# Designing a minibinder against a DUF6388 family protein from Herbaspirillum

Target sequence: MARFTQQQRNKARERFLAEHPEIKRHIDSITDEYAKNCNSSLEDCRSLETMLAIDDYAEKNGLDDHELFLHYIADSAEEFQRLLAEWRAMIADIDPLKFPAS

Starting binder: PSVREMDIDPLEMLVDAFERFARGIVRDILQAIRLLKEAIRRGDPSSVSEAADRIERLLEHLARTSERFVRSARRILRYLR

Predicted starting complex, target first:
């Protein structure tokens, strides 16, 4: 089902934020505001807000959101190329009649 | 390895993240409701106002984040079609 662990996903999200300081400041601001109202959901709030920011960034820049995520999941260029090739092979196996390109 | 497995992984990750967030924020709203009930019982208007404001801010956060979550889910579904 889920291909990556929560630890792997968290690491990828923090890598994204480290490379995008303006987005990180925005996420930190949201997280800080949320912390004023609660204590029990802060890390889950940060994780979701960051995931949504990655998706928004990919759309804004014409990138595939999953390929962008794989870039930050991977620990090396070799791992990224392997993950990317696996993902693209899965996409190429799509039945055009069931999932036509838009 | 099928189209369905590929389609599920990105959406499943997003839904899992939303579920975790939603569980936490509901817990925090319920806690704020308990504080509201206590403030009402004490007859403390300042504490009633503070608890009500907290509940409203948590609900506003949930609504805004839910809207963004739906938008992201739609993007995933659109690109897989």
């Amino acid at each position: 089902m889920a291909r990556f662990t929560q630890q792997q996903r968290n690491k990828a999200r923090e890598r994204f934020l480290a490379e995008h300081p303006e987005i990180k400041r925005h996420i930190d601001s949201i997280t800080d505001e949320y912390a004023k109202n609660c204590n029990s959901s802060l890390e889950d709030c940060r994780s979701l807000e960051t995931m949504l920011a990655i998706d928004d960034y990919a759309e804004k820049n014409g990138l595939d959101d999953h390929e962008l995520f794989l870039h930050y999941i991977a620990d090396s260029a070799e791992e990224f190329q392997r993950l990317l090739a696996e993902w693209r092979a899965m996409i190429a196996d799509i039945d055009p009649l069931k999932f036509p390109a838009s | 390895p099928s189209v369905r497995e590929m389609d599920i992984d990105p959406l499943e990750m997003l839904v899992d993240a939303f579920e975790r967030f939603a569980r936490g924020i509901v817990r925090d709203i319920l806690q704020a409701i308990r504080l509201l009930k206590e403030a009402i019982r004490r007859g403390d208007p300042s504490s009633v106002s503070e608890a009500a404001d907290r509940i409203e801010r948590l609900l506003e956060h949930l609504a805004r984040t839910s809207e963004r979550f739906v938008r992201s889910a739609r993007r995933i579904l659109r690109y897989l079609r």

All structures and outcomes here are model predictions, untested by experiment.

## Step 1

Binder Gly24, in the first helix, grazes target Tyr34, Ser40 and Ser41. What does Gly24→Arg do?

It brings a large predicted loss, and the binder can no longer be placed reliably. There may be too little room here for a long side chain. The starting binder remains the parent sequence.

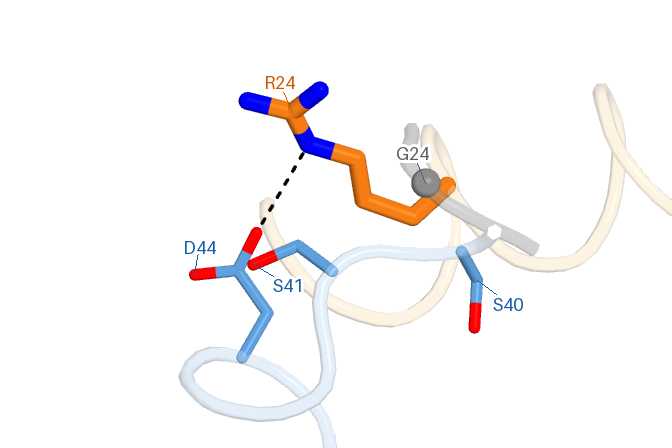
Gly24→Arg near target Ser40, Ser41 and Asp44, with the old residue gray, the new one orange and the target blue. In every panel, a dashed line is a polar contact in that particular model; the description keeps to bonds found in a majority of the models.

## Step 2

Binder Val3, in a loop, brushes target Met90, while binder Glu12 brushes target Ala2. How does Val3→Met/Glu12→Asn fare?

The prediction is essentially unchanged, so the parent sequence stays. The methionine rests against Met90 and the asparagine finds no lasting partner. Both positions seem peripheral.

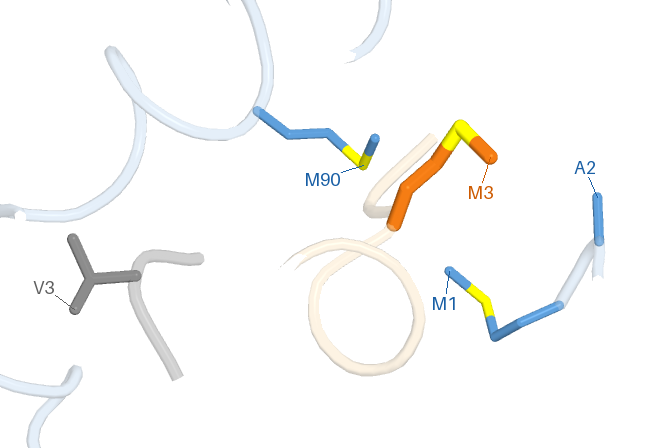
Val3→Met with target Met1, Ala2 and Met90, the old binder overlaid on the new pose.

## Step 3

Binder Arg20 lies against target Gln6 and Asp44. Binder Arg68, in the second helix, forms salt bridges with target Glu49 and Asp56 and touches Leu52. What follows from Arg20→Asp/Arg68→Glu?

A predicted loss follows, with an uncertain pose. Both mutations put negative charge beside acidic target residues, so repulsion at either site could be responsible.

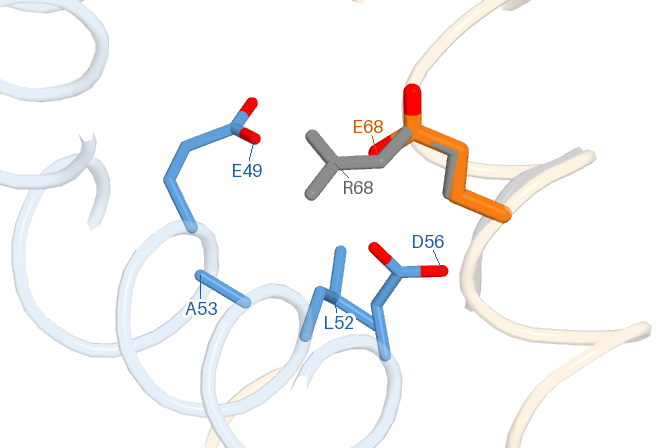
Arg68→Glu with target Glu49, Leu52, Ala53 and Asp56.

## Step 4

Binder Asp16 hydrogen-bonds to target Gln6 and forms a salt bridge with target Arg9. One turn along, binder Arg20 meets Gln6 and Asp44. What about Asp16→Pro/Arg20→Lys?

The predicted loss is large, and no dependable pose emerges. Proline removes the charge and tends to disrupt helices, making it the likelier cause, though lysine is not tested alone.

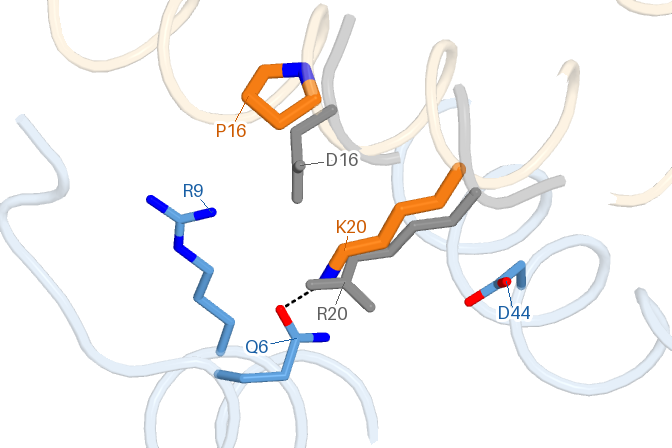
Asp16→Pro/Arg20→Lys with target Gln6, Arg9 and Asp44.

## Step 5

In the binder's second helix, Arg54 touches target Asn37 and Ser72 touches target Asp55. What is the effect of Arg54→Gln/Ser72→Gly?

The pair gives a predicted loss and leaves the placement unclear. Glutamine has less reach than arginine, and glycine may loosen the helix; their effects cannot be separated.

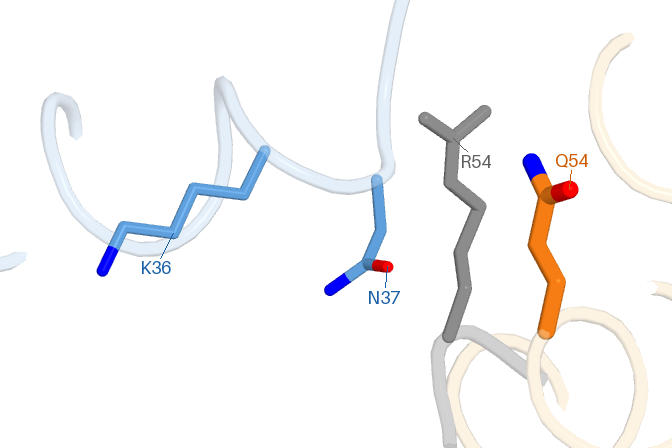
Arg54→Gln with target Lys36 and Asn37.

## Step 6

Binder Glu12 skims target Ala2, and binder Arg57 hydrogen-bonds to target Asn37. How does Glu12→Ile/Arg57→Trp compare?

It comes out about level and is not kept. Isoleucine still only skims Ala2, while tryptophan lies across target Glu33, Tyr34 and Asn37. Tyr34 now hydrogen-bonds to binder His61 instead of binder Asp28. The added packing may simply offset the lost bond to Asn37.

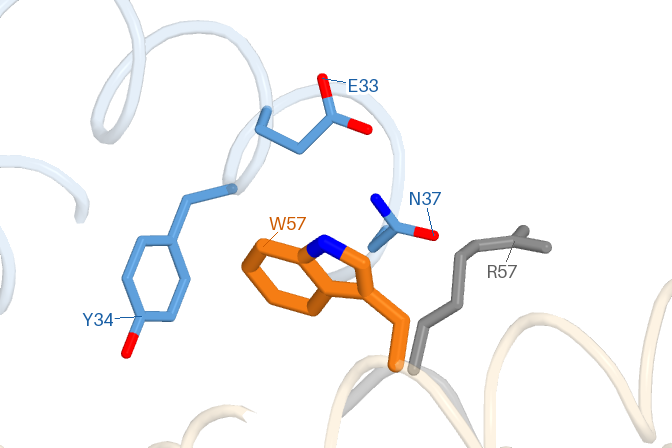
Arg57→Trp with target Glu33, Tyr34 and Asn37.

## Step 7

Binder His61 sits against target Tyr34. What happens with His61→Val?

There is no clear predicted change, and the parent sequence stands. Valine keeps the contact, but the binder shifts: Tyr34 gains a hydrogen bond from binder Thr65 while losing one from binder Asp28 and its contact with binder Ile25. Histidine itself appears dispensable.

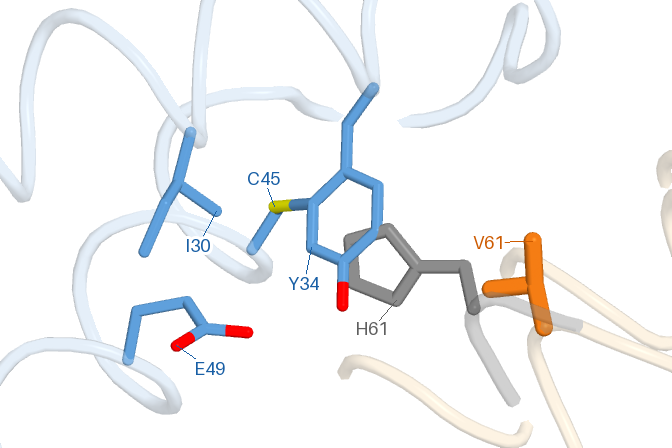
His61→Val with target Ile30, Tyr34, Cys45 and Glu49.

## Step 8

Binder Asp28 hydrogen-bonds to target Tyr34, Ser40 and Ser41 and touches Cys38. What does Asp28→His do?

The result is a predicted loss, without a trustworthy pose. A compact carboxylate suits this cluster of hydroxyl groups, and a bulkier ring probably cannot reproduce its bonds.

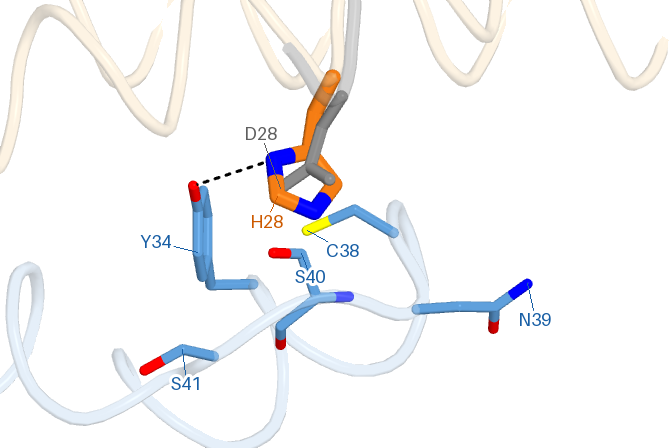
Asp28→His with target Tyr34, Cys38, Asn39, Ser40 and Ser41.

## Step 9

Binder Asp16 engages target Gln6 and Arg9. How does Asp16→Gln fare?

It produces a predicted loss. Glutamine hydrogen-bonds to Arg9, but the salt bridge and the bond to Gln6 disappear. Binder Ala17 and Phe18 also leave target Leu48, although binder Arg20 gains a salt bridge with target Asp44. The negative charge likely helps seat this helix.

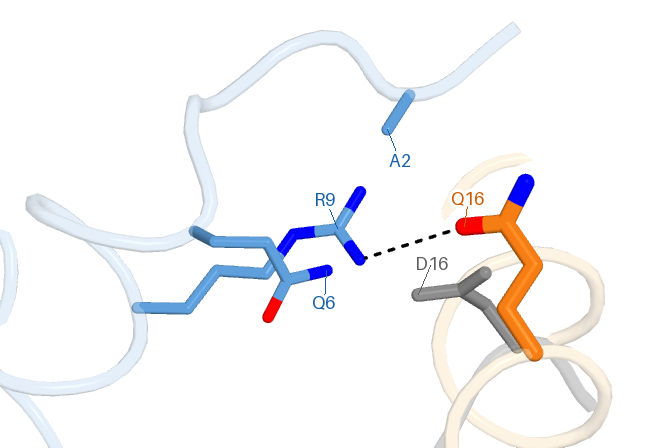
Asp16→Gln with target Ala2, Gln6 and Arg9.

## Step 10

Binder Arg20 contacts target Gln6 and Asp44, whereas the binder's terminal Arg81 has no consistent partner. What comes of Arg20→Leu/Arg81→Met?

A predicted loss results, and the pose is in doubt. Leucine is a poor match for those polar neighbours, so position 20 is the stronger suspect, though it is never mutated alone.

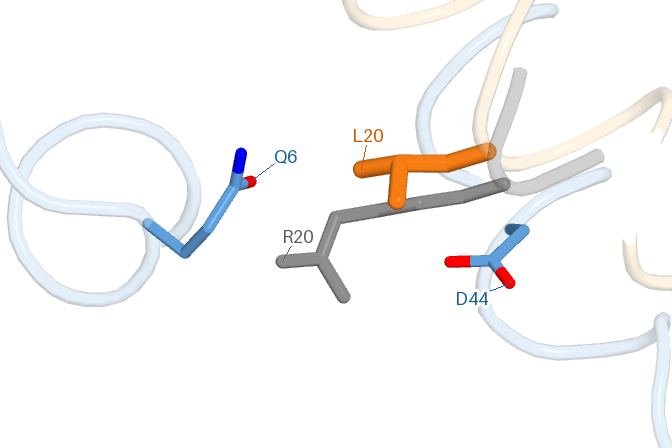
Arg20→Leu with target Gln6 and Asp44.

## Step 11

Binder Glu12 hardly reaches target Ala2, while binder Asp16 bonds to target Gln6 and Arg9. What is the outcome of Glu12→Met/Asp16→Asn?

This is a predicted loss. Neither new residue holds a stable contact, and binder Arg20 leaves Gln6. Asparagine has aspartate's size without its charge, so together with step 9 this points to the charge at position 16, though methionine could contribute.

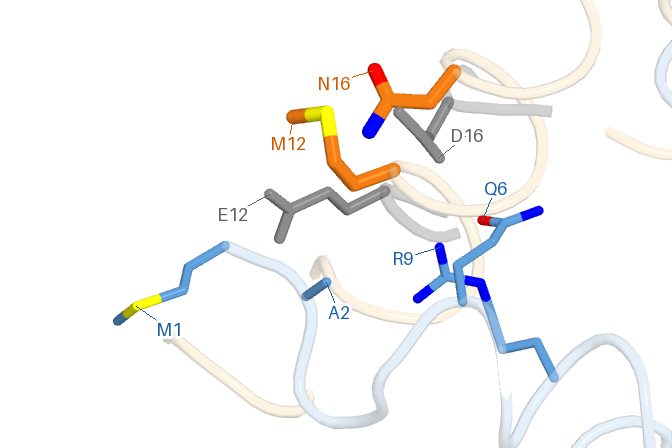
Glu12→Met/Asp16→Asn with target Met1, Ala2, Gln6 and Arg9.

## Step 12

Binder Phe21 nestles against target Cys45 and Leu48. What does Phe21→Arg change?

The model returns a predicted loss and cannot settle on a pose. Burying a charge against this nonpolar patch is probably costly.

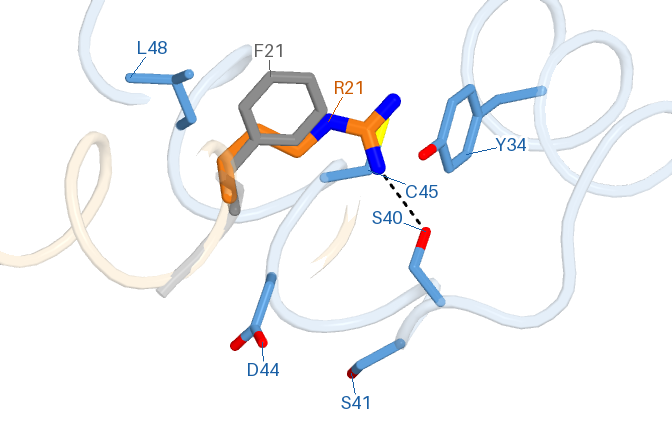
Phe21→Arg with target Tyr34, Ser40, Ser41, Asp44, Cys45 and Leu48.

## Step 13

Binder Arg54 leans on target Asn37. How does Arg54→Tyr compare?

It too is a predicted loss, with no reliable placement. Since glutamine here was also part of a loss, arginine's length or charge may matter, but its modest contact does not explain the result.

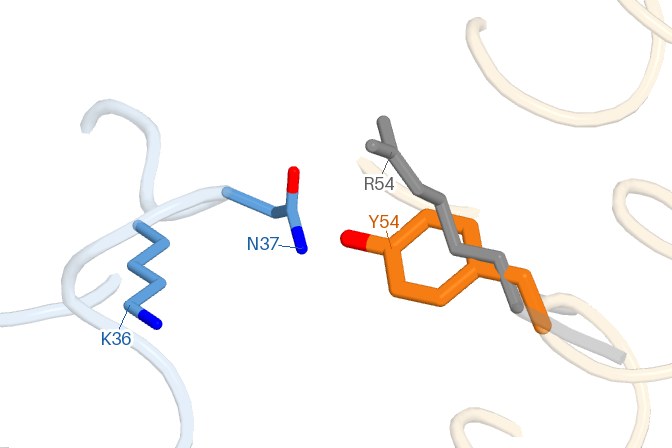
Arg54→Tyr with target Lys36 and Asn37.

## Step 14

Binder Val3 lightly touches target Met90, and binder Pro10 lies against target His66 and Trp87. What follows from Val3→Glu/Pro10→Glu?

The predicted loss is large, and the pose becomes uncertain. Both mutations bring charge to largely nonpolar surfaces. Position 3 accepted methionine in step 2, but that does not show that it accepts glutamate.

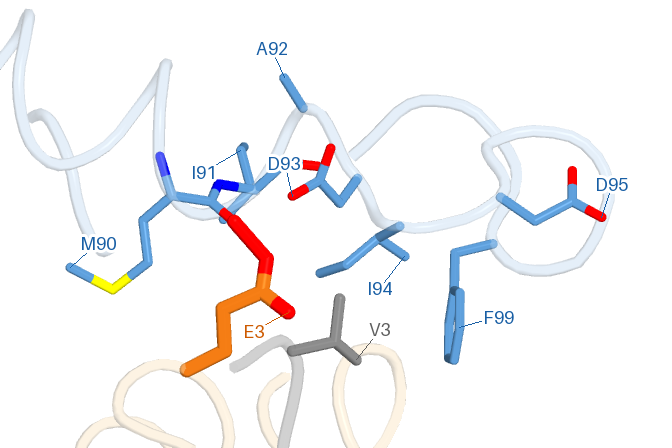
Val3→Glu with target Met90, Ile91, Ala92, Asp93, Ile94, Asp95 and Phe99.

## Step 15

Binder Leu14 grazes target Leu48, Met51 and Leu52. Binder Arg68 pairs with target Glu49 and Asp56 and touches Leu52. What about Leu14→Phe/Arg68→Ile?

They cause a large predicted loss and leave no credible pose. Isoleucine cannot form salt bridges, echoing step 3, and phenylalanine may crowd the interface. Either could dominate.

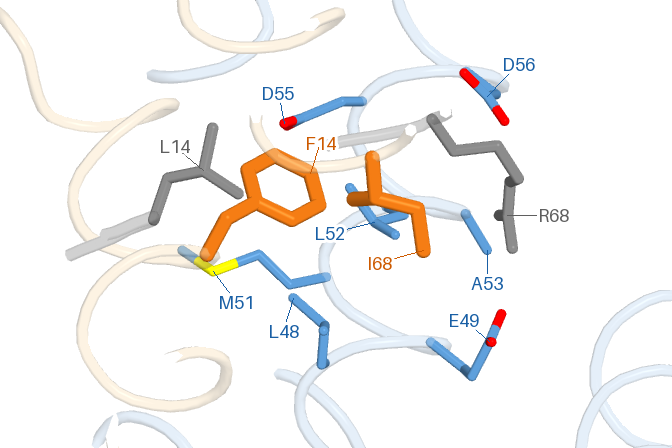
Leu14→Phe/Arg68→Ile overlaid on the earlier design's pose, with target Leu48, Glu49, Met51, Leu52, Ala53, Asp55 and Asp56.

## Step 16

Binder Asp9 just reaches target Arg3, and binder Phe18 rests on target Leu48. What does Asp9→Ile/Phe18→Tyr do?

It yields a large predicted gain and becomes the parent sequence. Isoleucine meets target Phe4, and tyrosine keeps the Leu48 contact. The pose shifts: binder Pro10 trades target Trp87 for Asp65, binder Asp28 bonds to the backbone of target Asn39 instead of Tyr34, and binder Arg75 adds a salt bridge with target Asp55. Binder Thr65 loses its bond to target Glu49.

Covering Phe4 with a nonpolar side chain is a plausible explanation, but neither mutation is tested alone.

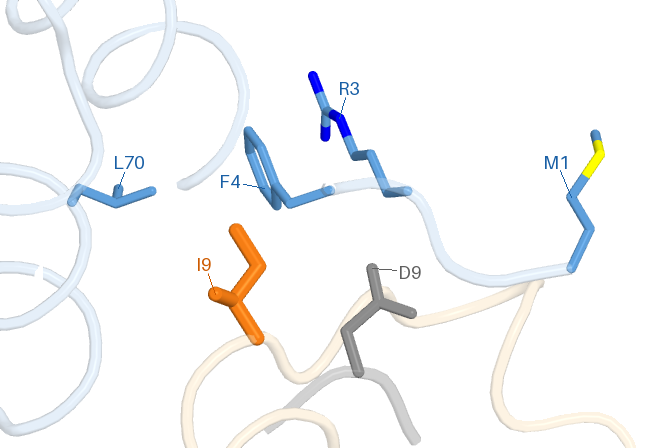
Asp9→Ile with target Met1, Arg3, Phe4 and Leu70.

## Step 17

In the new parent sequence, binder Met13 touches target Arg9, Met51 and Phe69. How does Met13→Phe fare?

It gives a predicted gain and is kept. The ring retains Arg9 and Met51, gives up Phe69, and reaches target Phe4 and Ile73. Binder Ile9 now also touches target Leu70, and binder Arg78 forms a salt bridge with target Asp65, while some contacts elsewhere lapse. The larger, rigid side chain probably fills this mostly hydrophobic site better.

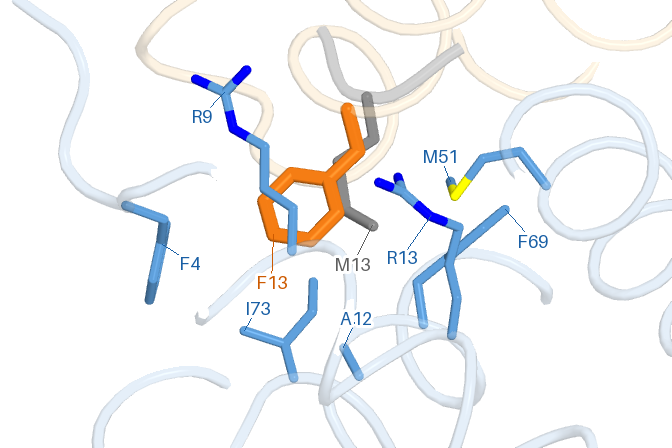
Met13→Phe with target Phe4, Arg9, Ala12, Arg13, Met51, Phe69 and Ile73.

## What this target wants from a binder

The best design carries Asp9→Ile/Met13→Phe/Phe18→Tyr, a large predicted gain over the start, and its interface is modelled with confidence.

Final binder: PSVREMDIIPLEFLVDAYERFARGIVRDILQAIRLLKEAIRRGDPSSVSEAADRIERLLEHLARTSERFVRSARRILRYLR

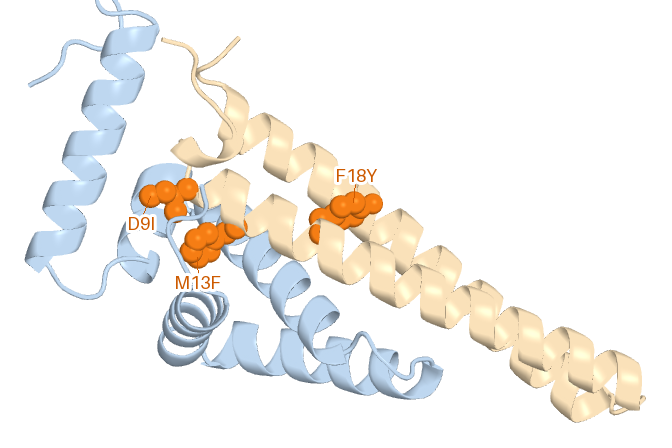
The final complex, with the target pale blue, the binder pale orange and the side chains that differ from the start as orange spheres.

The predictions favor a hydrophobic centre on the binder's first helix. Phe13 sits among target Phe4, Met51 and Ile73, and Phe21 against target Tyr34, Cys45 and Leu48. Ile9 covers target Phe4 and Leu70, and Tyr18 rests on Leu48, though the evidence for these two is joint.

Around that centre, they favor matched polar groups: binder Asp16 for target Arg9 and Gln6, binder Asp28 for target Ser40 and Ser41, and binder Arg54 beside target Asn37. Binder Arg20 and Arg68 also appear suited to their acidic neighbours, although they are only mutated in pairs. Binder positions 12, 57 and 61 seem more permissive.

The predictions argue against arginine at binder positions 21 or 24, a neutral residue at 16 and histidine at 28. Less certainly, they discourage proline or glycine within the helices, acids facing the target's acidic or nonpolar patches, and extra bulk at binder position 14.